Fitting a nanobody to a gamma-glutamylcyclotransferase family protein

How can a binder grip a surface where oily side chains lie right beside charged ones? At this site, hydrophobic residues share two helices and the neighbouring loops with aspartates, glutamates, lysines and arginines. Covering the oily parts releases water, which is favourable, but covering a charge is costly unless the binder supplies a partner for it.

The target is a gamma-glutamylcyclotransferase family protein from an unclassified Thiomicrorhabdus, possibly one domain of it, and the binder is a 113-residue nanobody (VHH). All structures and binding effects here are inferred by computation, and none has been observed in an experiment.

Target sequence: MNLFTYGSLMFPEVWQRVVRGNYASRKAYVSGMRRFAVKDELYPAVVEGKVEDRVDGVLYGGLNESDLMLLDVFEGDQYVRQTVTVTLEGGETTQAEVYVFKAQFRNLLEDRDWDAGQFGLQYLQEFIQREKDNFDLSRID

Starting nanobody: EVQLVESGGGVVQPGGSLRLSCVASRITFDGRSIAWYRQTPGNQRDWLATIMEGDRTVYADSVKGRFTVSRDNAKNTVYLQMNSLRPEDTALYYCRDKGLNYWGQGTLVTVSS

This is the structural model for those sequences.
């Protein structure tokens, strides 16, 4: 099973705290979706967007089912996995799962994109601290 | 105000069983992710199990096969059935609603002769 990530899970410091396996990662994007910052949170969400909308991210390949369940627990009730077509560097396409924000929570989205560069430089350690109780699922030593 | 209340803790001999309950006020547990944690003095809380939408369940390796999480929507209650208890299961047990990040007050389980 492939997983397309577009937020905190793109960062190895977060990814390694949730999953137990080792998975190859590649740059990818999904069309027809749009990413937003979530109000008062350090993480983003995606929703269905216009056909010209695009979200850049990281594709992880070959996930086992147990790690997908840990990811489901980590992502929680505001998100649902759905299958999408993603495009890799060079134009190849593949199917992947993506965590999409549920429609009933759309009012929690700010009308701005989430800044991955800023997250990595400024907020990653704060995110890890805020999510500390959510990370003990994997028992990261 | 949303409140989560754990109950069912107590003293039990090794090999025994206990059933913990988590009851919520002012929210409905149906469709929500509810997790059980435990904590010993001086340590971080350890995640044990989560029940998610569709009653999907995930367990930590340390309790898989011995603990079972379940939900009774009519009673707005999530349970943790603990079997084959060991002295190292002695802890304060908490339930948590992840979406609202609310914790209960905890219920103490002591496993000793």
């Amino acid at each position: 099973m492939n997983l397309f990530t577009y937020g905190s899970l793109m960062f190895p410091e977060v990814w390694q705290r949730v999953v137990r396996g080792n998975y190859a990662s590649r740059k990818a994007y999904v069309s027809g979706m749009r990413r937003f910052a979530v109000k008062d949170e350090l993480y983003p969400a995606v929703v269905e967007g216009k056909v010209e909308d695009r979200v850049d991210g990281v594709l992880y390949g070959g996930l086992n089912e147990s790690d997908l369940m840990l990811l489901d627990v980590f992502e929680g009730d505001q998100y649902v996995r759905q299958t999408v077509t993603v495009t890799l560097e060079g134009g190849e396409t593949t199917q992947a799962e993506v965590y999409v924000f549920k429609a009933q929570f759309r009012n929690l989205l700010e009308d701005r994109d989430w800044d991955a560069g800023q997250f990595g430089l400024q907020y990653l350690q704060e995110f890890i601290q805020r999510e500390k109780d959510n990370f003990d699922l994997s028992r990261i030593d | 105000e949303v409140q989560l209340v754990e109950s069912g803790g107590g003293v039990v001999q090794p090999g025994g069983s206990l059933r913990l309950s988590c009851v919520a006020s002012r929210i409905t547990f149906d469709g929500r992710s509810i997790a059980w944690y435990r904590q010993t003095p001086g340590n971080q809380r350890d995640w044990l199990a989560t029940i998610m939408e569709g009653d999907r369940t995930v367990y930590a390796d340390s309790v898989k096969g011995r603990f079972t999480v379940s939900r009774d929507n009519a009673k707005n209650t999530v349970y943790l059935q603990m079997n084959s208890l060991r002295p190292e299961d002695t802890a304060l047990y908490y339930c948590r609603d992840k979406g609202l990040n609310y914790w209960g007050q905890g219920t103490l389980v002591t496993v000793s002769s």

Residues are numbered sequentially along each chain, without an antibody numbering scheme. Each step makes one change to the parent sequence, meaning the best design so far, and is judged against it.

Step 1. Binder R56, in CDR2, forms a salt bridge with target D72 while lying near the like charge of target R81. Does the R56Y variant enhance binding? Result: No, it is predicted to reduce binding sharply, and the model cannot place the nanobody reliably. Tyrosine removes the possible repulsion, but giving up the salt bridge probably costs more.

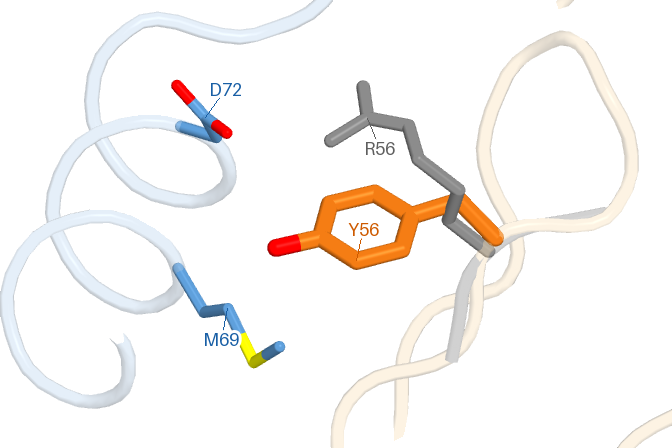
R56Y is shown with target M69 and D72, with the old side chain gray, the new one orange and target residues blue. Each close-up shows one of several predicted models, with close polar atoms joined by dashes; the text goes by what most predictions agree on, which may be fewer bonds.

Step 2. Binder S33, in CDR1, hydrogen-bonds to target D77 through both its backbone and its side chain. Does S33T strengthen the nanobody's hold? Result: No, predicted binding gets much weaker, and the binding geometry becomes uncertain. Threonine keeps the hydroxyl, so its extra methyl group is the likely difficulty.

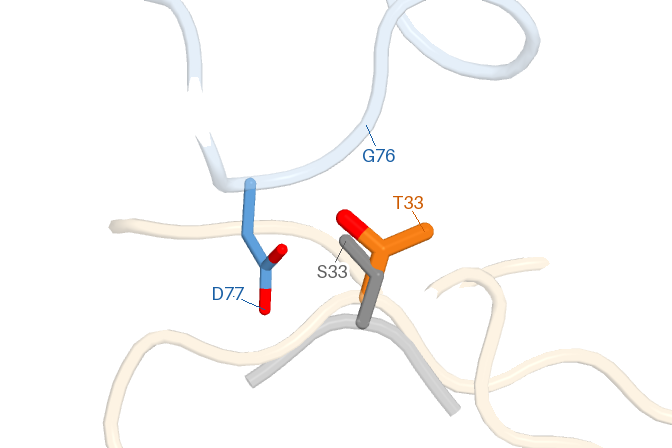
S33T is shown beside target G76 and D77.

Step 3. Binder V58, in CDR2, rests against M69 and V73 on a target helix. Should V58T be considered a downgrade from the parent sequence? Result: Yes, a large predicted downgrade, with no dependable model of the complex. Threonine has nearly the shape of valine, which suggests that the trouble is a hydroxyl pressed against a hydrophobic patch.

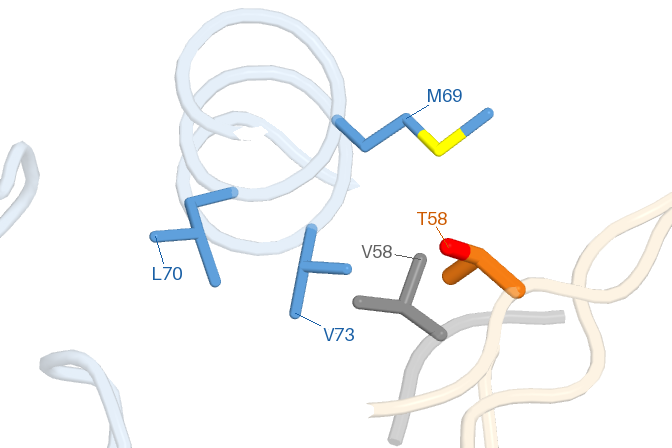
V58T is shown with target M69, L70 and V73.

Step 4. The change R56K keeps a positive charge where the binder's arginine pairs with target D72. What does it do to the strength of the complex? Result: It weakens the modelled complex greatly, leaving the nanobody's position unresolved. Charge alone seems insufficient, perhaps because lysine is shorter and lacks arginine's broad hydrogen-bonding tip.

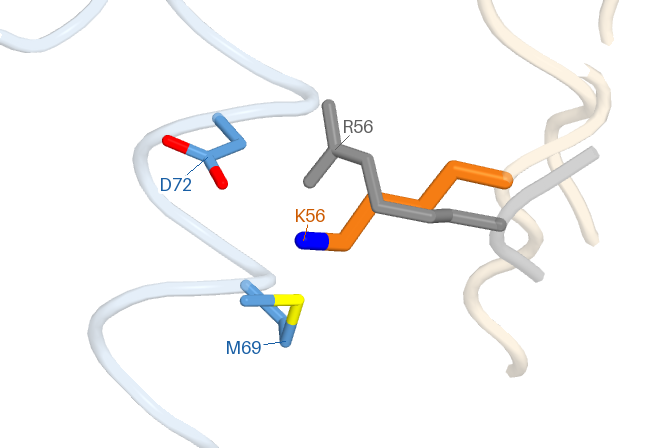
R56K is shown with target M69 and D72.

Step 5. Binder G99, in CDR3, has no lasting contact with the target. Does the G99L variant enhance binding? Result: Yes, it is predicted to enhance binding, and G99L joins the parent sequence. Leucine lies against Q78 and F105 in the target's loops, although binder W47 loses contact with target L137. The gain probably comes from covering nonpolar surface that glycine cannot reach.

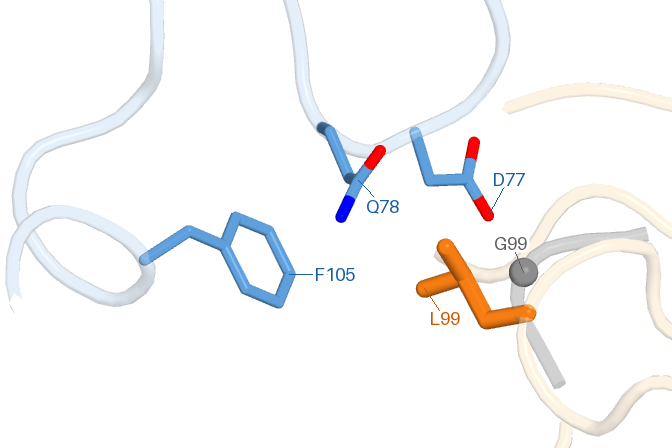
G99L is shown with target D77, Q78 and F105.

Step 6. The change S33I puts a branched hydrocarbon in place of the binder serine that bonds to target D77. Does it strengthen the nanobody's hold? Result: No, binding is expected to get much weaker, and no convincing arrangement emerges. Isoleucine offers the carboxylate no side-chain hydrogen bond and may also crowd it.

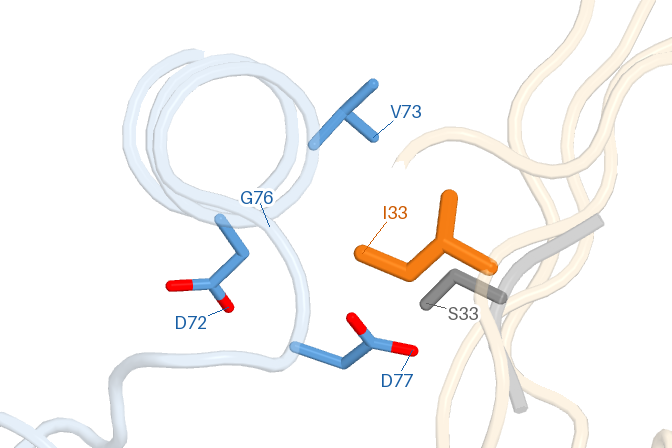
S33I is shown among target D72, V73, G76 and D77.

Step 7. Binder L99 now touches target Q78 and F105. Should L99F be considered a downgrade? Result: Yes, a predicted downgrade. Phenylalanine meets target G76 and Q78 but loses F105, and binder W47 parts from target L70. The flat, rigid ring apparently fits this spot less well than leucine, despite having more hydrophobic surface.

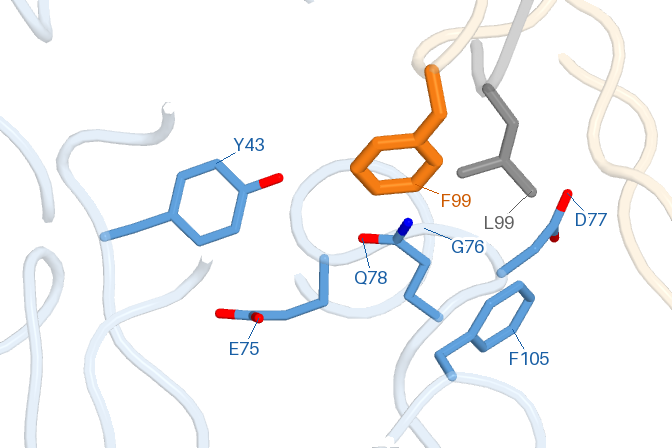
L99F is shown with target Y43, E75, G76, D77, Q78 and F105.

Step 8. The change R56D reverses the charge of the binder residue that pairs with target D72 and lies near target R81. What does it do to the complex? Result: It causes a large predicted weakening, and the model finds no trustworthy fit. Aspartate is probably too short to profit from R81, and it turns an attraction to D72 into a repulsion.

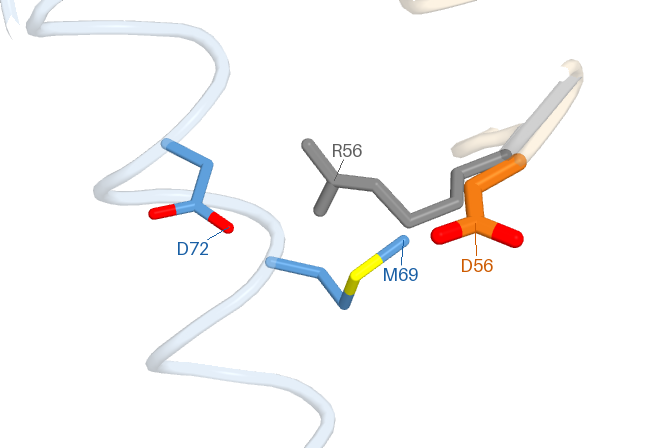
The R56D variant is laid onto the earlier design's pose, with target M69 and D72.

Step 9. Binder T50, in CDR2, sits against target V73. Does the T50W variant enhance binding? Result: No, computed binding falls steeply, with no reliable placement of the nanobody. Threonine already reaches the target helix, so a bulky indole ring probably has no room.

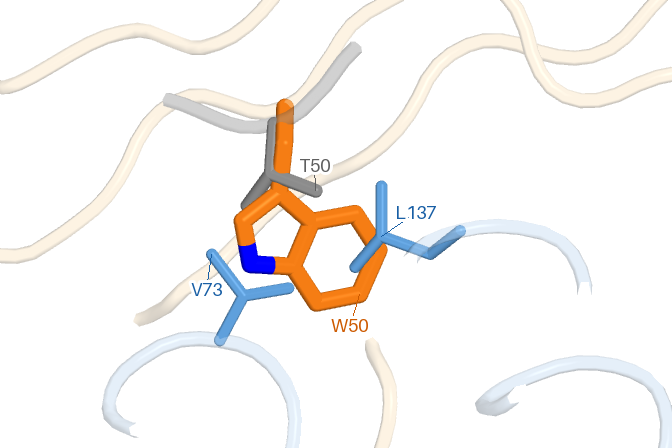
T50W is shown with target V73 and L137.

Step 10. The change R56K returns, now in a parent sequence carrying L99, again replacing the arginine that bridges to target D72. Does it strengthen the nanobody's hold? Result: No, predicted binding gets weaker. This time the complex can be modelled, and lysine only grazes target M69 and D72, with no salt bridge. That supports the idea that arginine's reach and shape matter along with its charge.

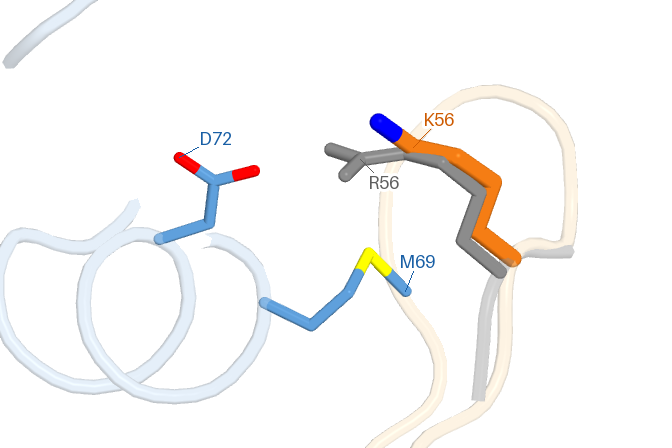
R56K is shown in this parent sequence with target M69 and D72.

Step 11. The change S33A removes the binder hydroxyl that bonds to target D77. Should it be considered a downgrade? Result: Yes, a severe downgrade in the prediction, which leaves the binding mode in doubt. Alanine is too small to crowd anything, so the missing hydrogen bond is the likely cause.

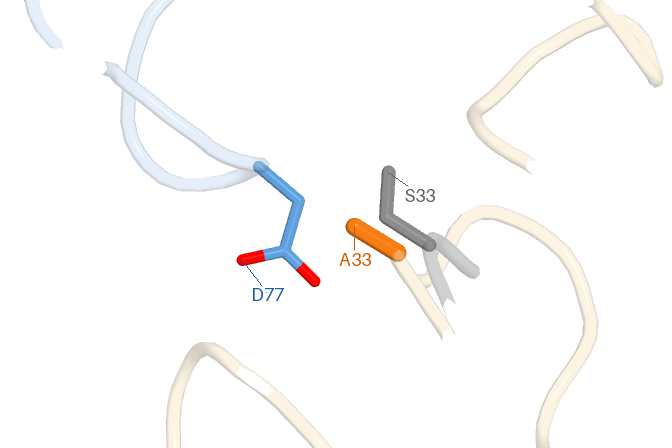
S33A is shown beside target D77.

Step 12. Binder K98, in CDR3, hydrogen-bonds to the backbone of target F74 and touches target N134. What does K98R do to the strength of the complex? Result: It strengthens the modelled complex and is carried forward. Arginine bonds to the backbones of target V73 and F74, forms a salt bridge with target E131 and still touches N134. Elsewhere, binder R56 gains contact with target M69, binder L99 with target D77, and the backbone of binder D61 bonds to target D136. Arginine's several donors probably suit the carbonyls exposed at the end of the helix.

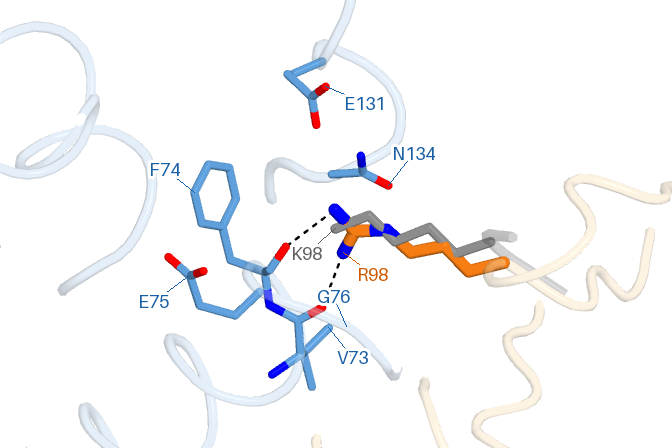
K98R is shown with target V73, F74, E75, G76, E131 and N134.

Step 13. The parent sequence now carries R98 and L99, and binder S33 still bonds twice to target D77. Does the S33T variant enhance binding in this setting? Result: No, it is again predicted to reduce binding greatly. Both hydrogen bonds survive, but three other contacts go: binder W47 with target V73, binder V58 with target L70, and binder D61 with target D136. The added methyl may shift the whole nanobody as it settles against D77.

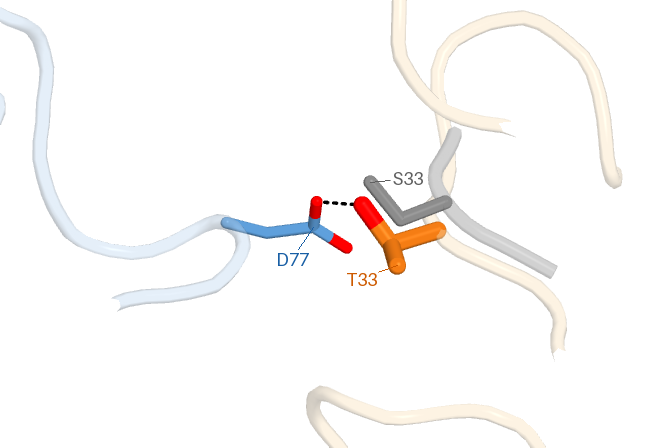
S33T is shown in this parent sequence beside target D77.

Step 14. Binder G31, in CDR1, makes no persistent contact with the target. Does G31Q strengthen the nanobody's hold? Result: Yes, it is predicted to strengthen binding, and it enters the parent sequence. Glutamine merely brushes target D77. Binder R98 gains contact with target G76, while binder Q44 loses target L137 and binder D61 loses its bond to target D136. These contacts do not explain the gain, though replacing glycine might steady the loop.

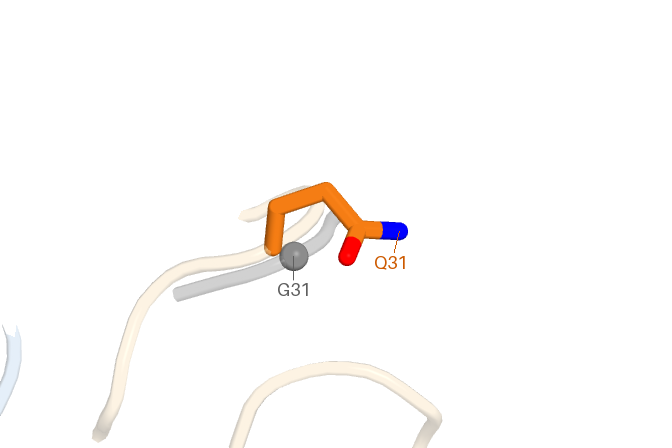
G31Q is shown with no target residue close enough to be drawn.

Step 15. The change S33N offers target D77 an amide in place of the binder hydroxyl it bonds to. Should it be considered a downgrade? Result: Yes, the model rates it a downgrade. The backbone hydrogen bond remains, but the side chain only leans on D77. Binder R98 loses a hydrogen bond to target N134, while binder Q44 regains target L137. Asparagine is polar, yet seems too long to reproduce serine's geometry.

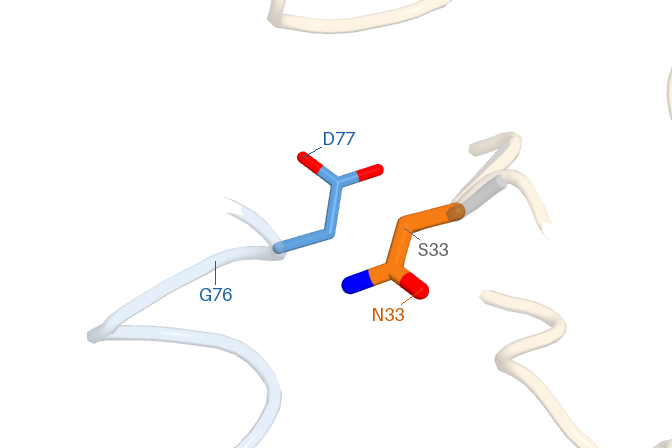
S33N is shown beside target G76 and D77.

Step 16. Binder L99 lies against target D77, Q78 and F105. What does the reversion L99G do to the strength of the complex? Result: It weakens predicted binding. Glycine keeps only a faint contact with D77, which suggests that leucine's coverage of these loops still counts alongside R98 and Q31.

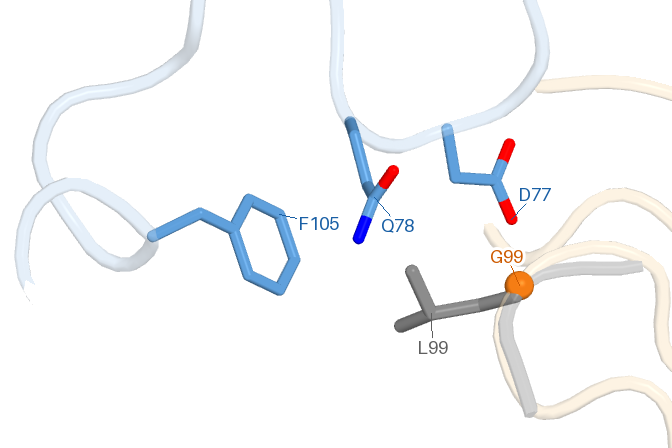
L99G is shown with target D77, Q78 and F105.

Step 17. Binder M52, in CDR2, spreads across target M69, D72 and V73. Does the M52H variant enhance binding? Result: No, a large reduction is predicted, and the model settles on no clear docking position. A rigid, polar ring probably cannot follow the helix surface as flexible, hydrophobic methionine does.

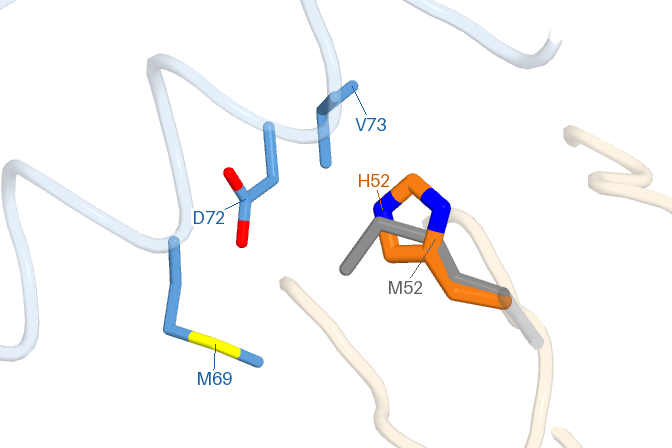
The M52H variant is laid onto the earlier design's pose, with target M69, D72 and V73.

Step 18. Binder R96, in CDR3, hydrogen-bonds to target N134. Does R96K strengthen the nanobody's hold? Result: No, computed binding gets weaker. Lysine finds no stable partner, and binder R98 and W103 lose contact with target G76 and D133, respectively. Binder Q44 regains target L137, and binder D61 regains its backbone bond to target D136, though this brings two negative charges close. Lysine probably falls short of N134.

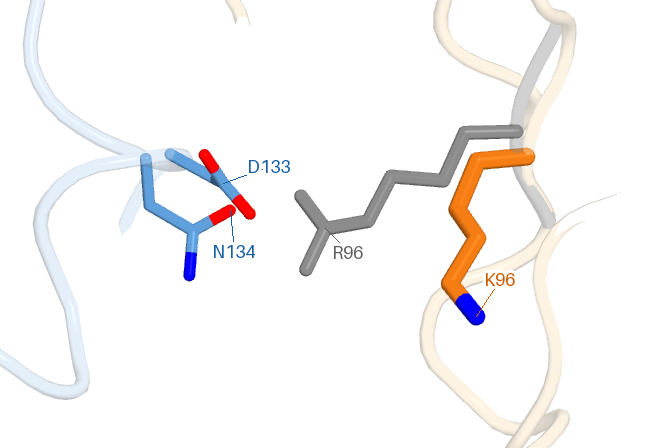
R96K is shown with target D133 and N134.

The best design overall is the parent sequence from step 14, carrying G31Q/K98R/G99L. It is predicted to bind far better than the starting nanobody, and its interface is modelled with confidence.

Final nanobody: EVQLVESGGGVVQPGGSLRLSCVASRITFDQRSIAWYRQTPGNQRDWLATIMEGDRTVYADSVKGRFTVSRDNAKNTVYLQMNSLRPEDTALYYCRDRLLNYWGQGTLVTVSS

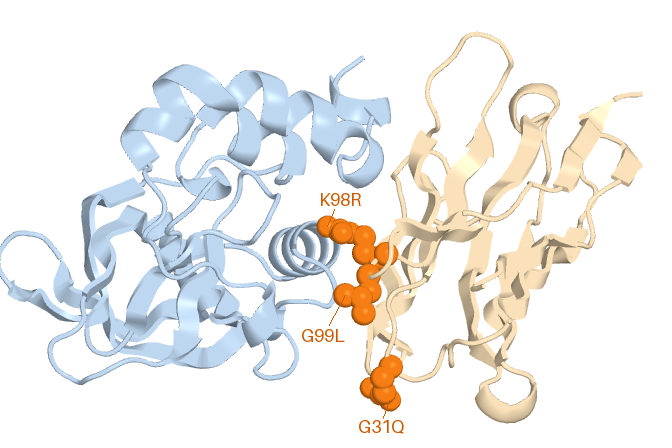
The final complex is shown with the target pale blue, the binder pale orange and the side chains that differ from the start as orange spheres.

What does this target want from a binder? On the helix bearing target M69, L70 and V73, the predictions favour close, largely nonpolar contact from binder W47, T50, M52 and V58. At the polar sites they favour particular shapes: serine at binder 33 for target D77, and arginine at binder 56 for target D72, at 96 for target N134, and at 98 for the target F74 backbone and N134. The bridge from R98 to target E131 is absent from the final model, so it is a less certain feature.

Leucine is preferred at binder 99, against target D77, Q78 and F105, and glutamine at binder 31 is favoured for unclear reasons. Binder E53 and D61 form salt bridges with target K102 and R20, and binder Y37 and W103 meet target D133, but these positions, like W47, remain untested.

The predictions argue against polar replacements at binder 52 and 58, a bulky ring at 50, phenylalanine or glycine at 99, and every substitute tried at 33 and 56. They also warn that similar residues are not interchangeable here: lysine does worse than arginine at all three positions compared, and threonine replaces neither S33 nor V58.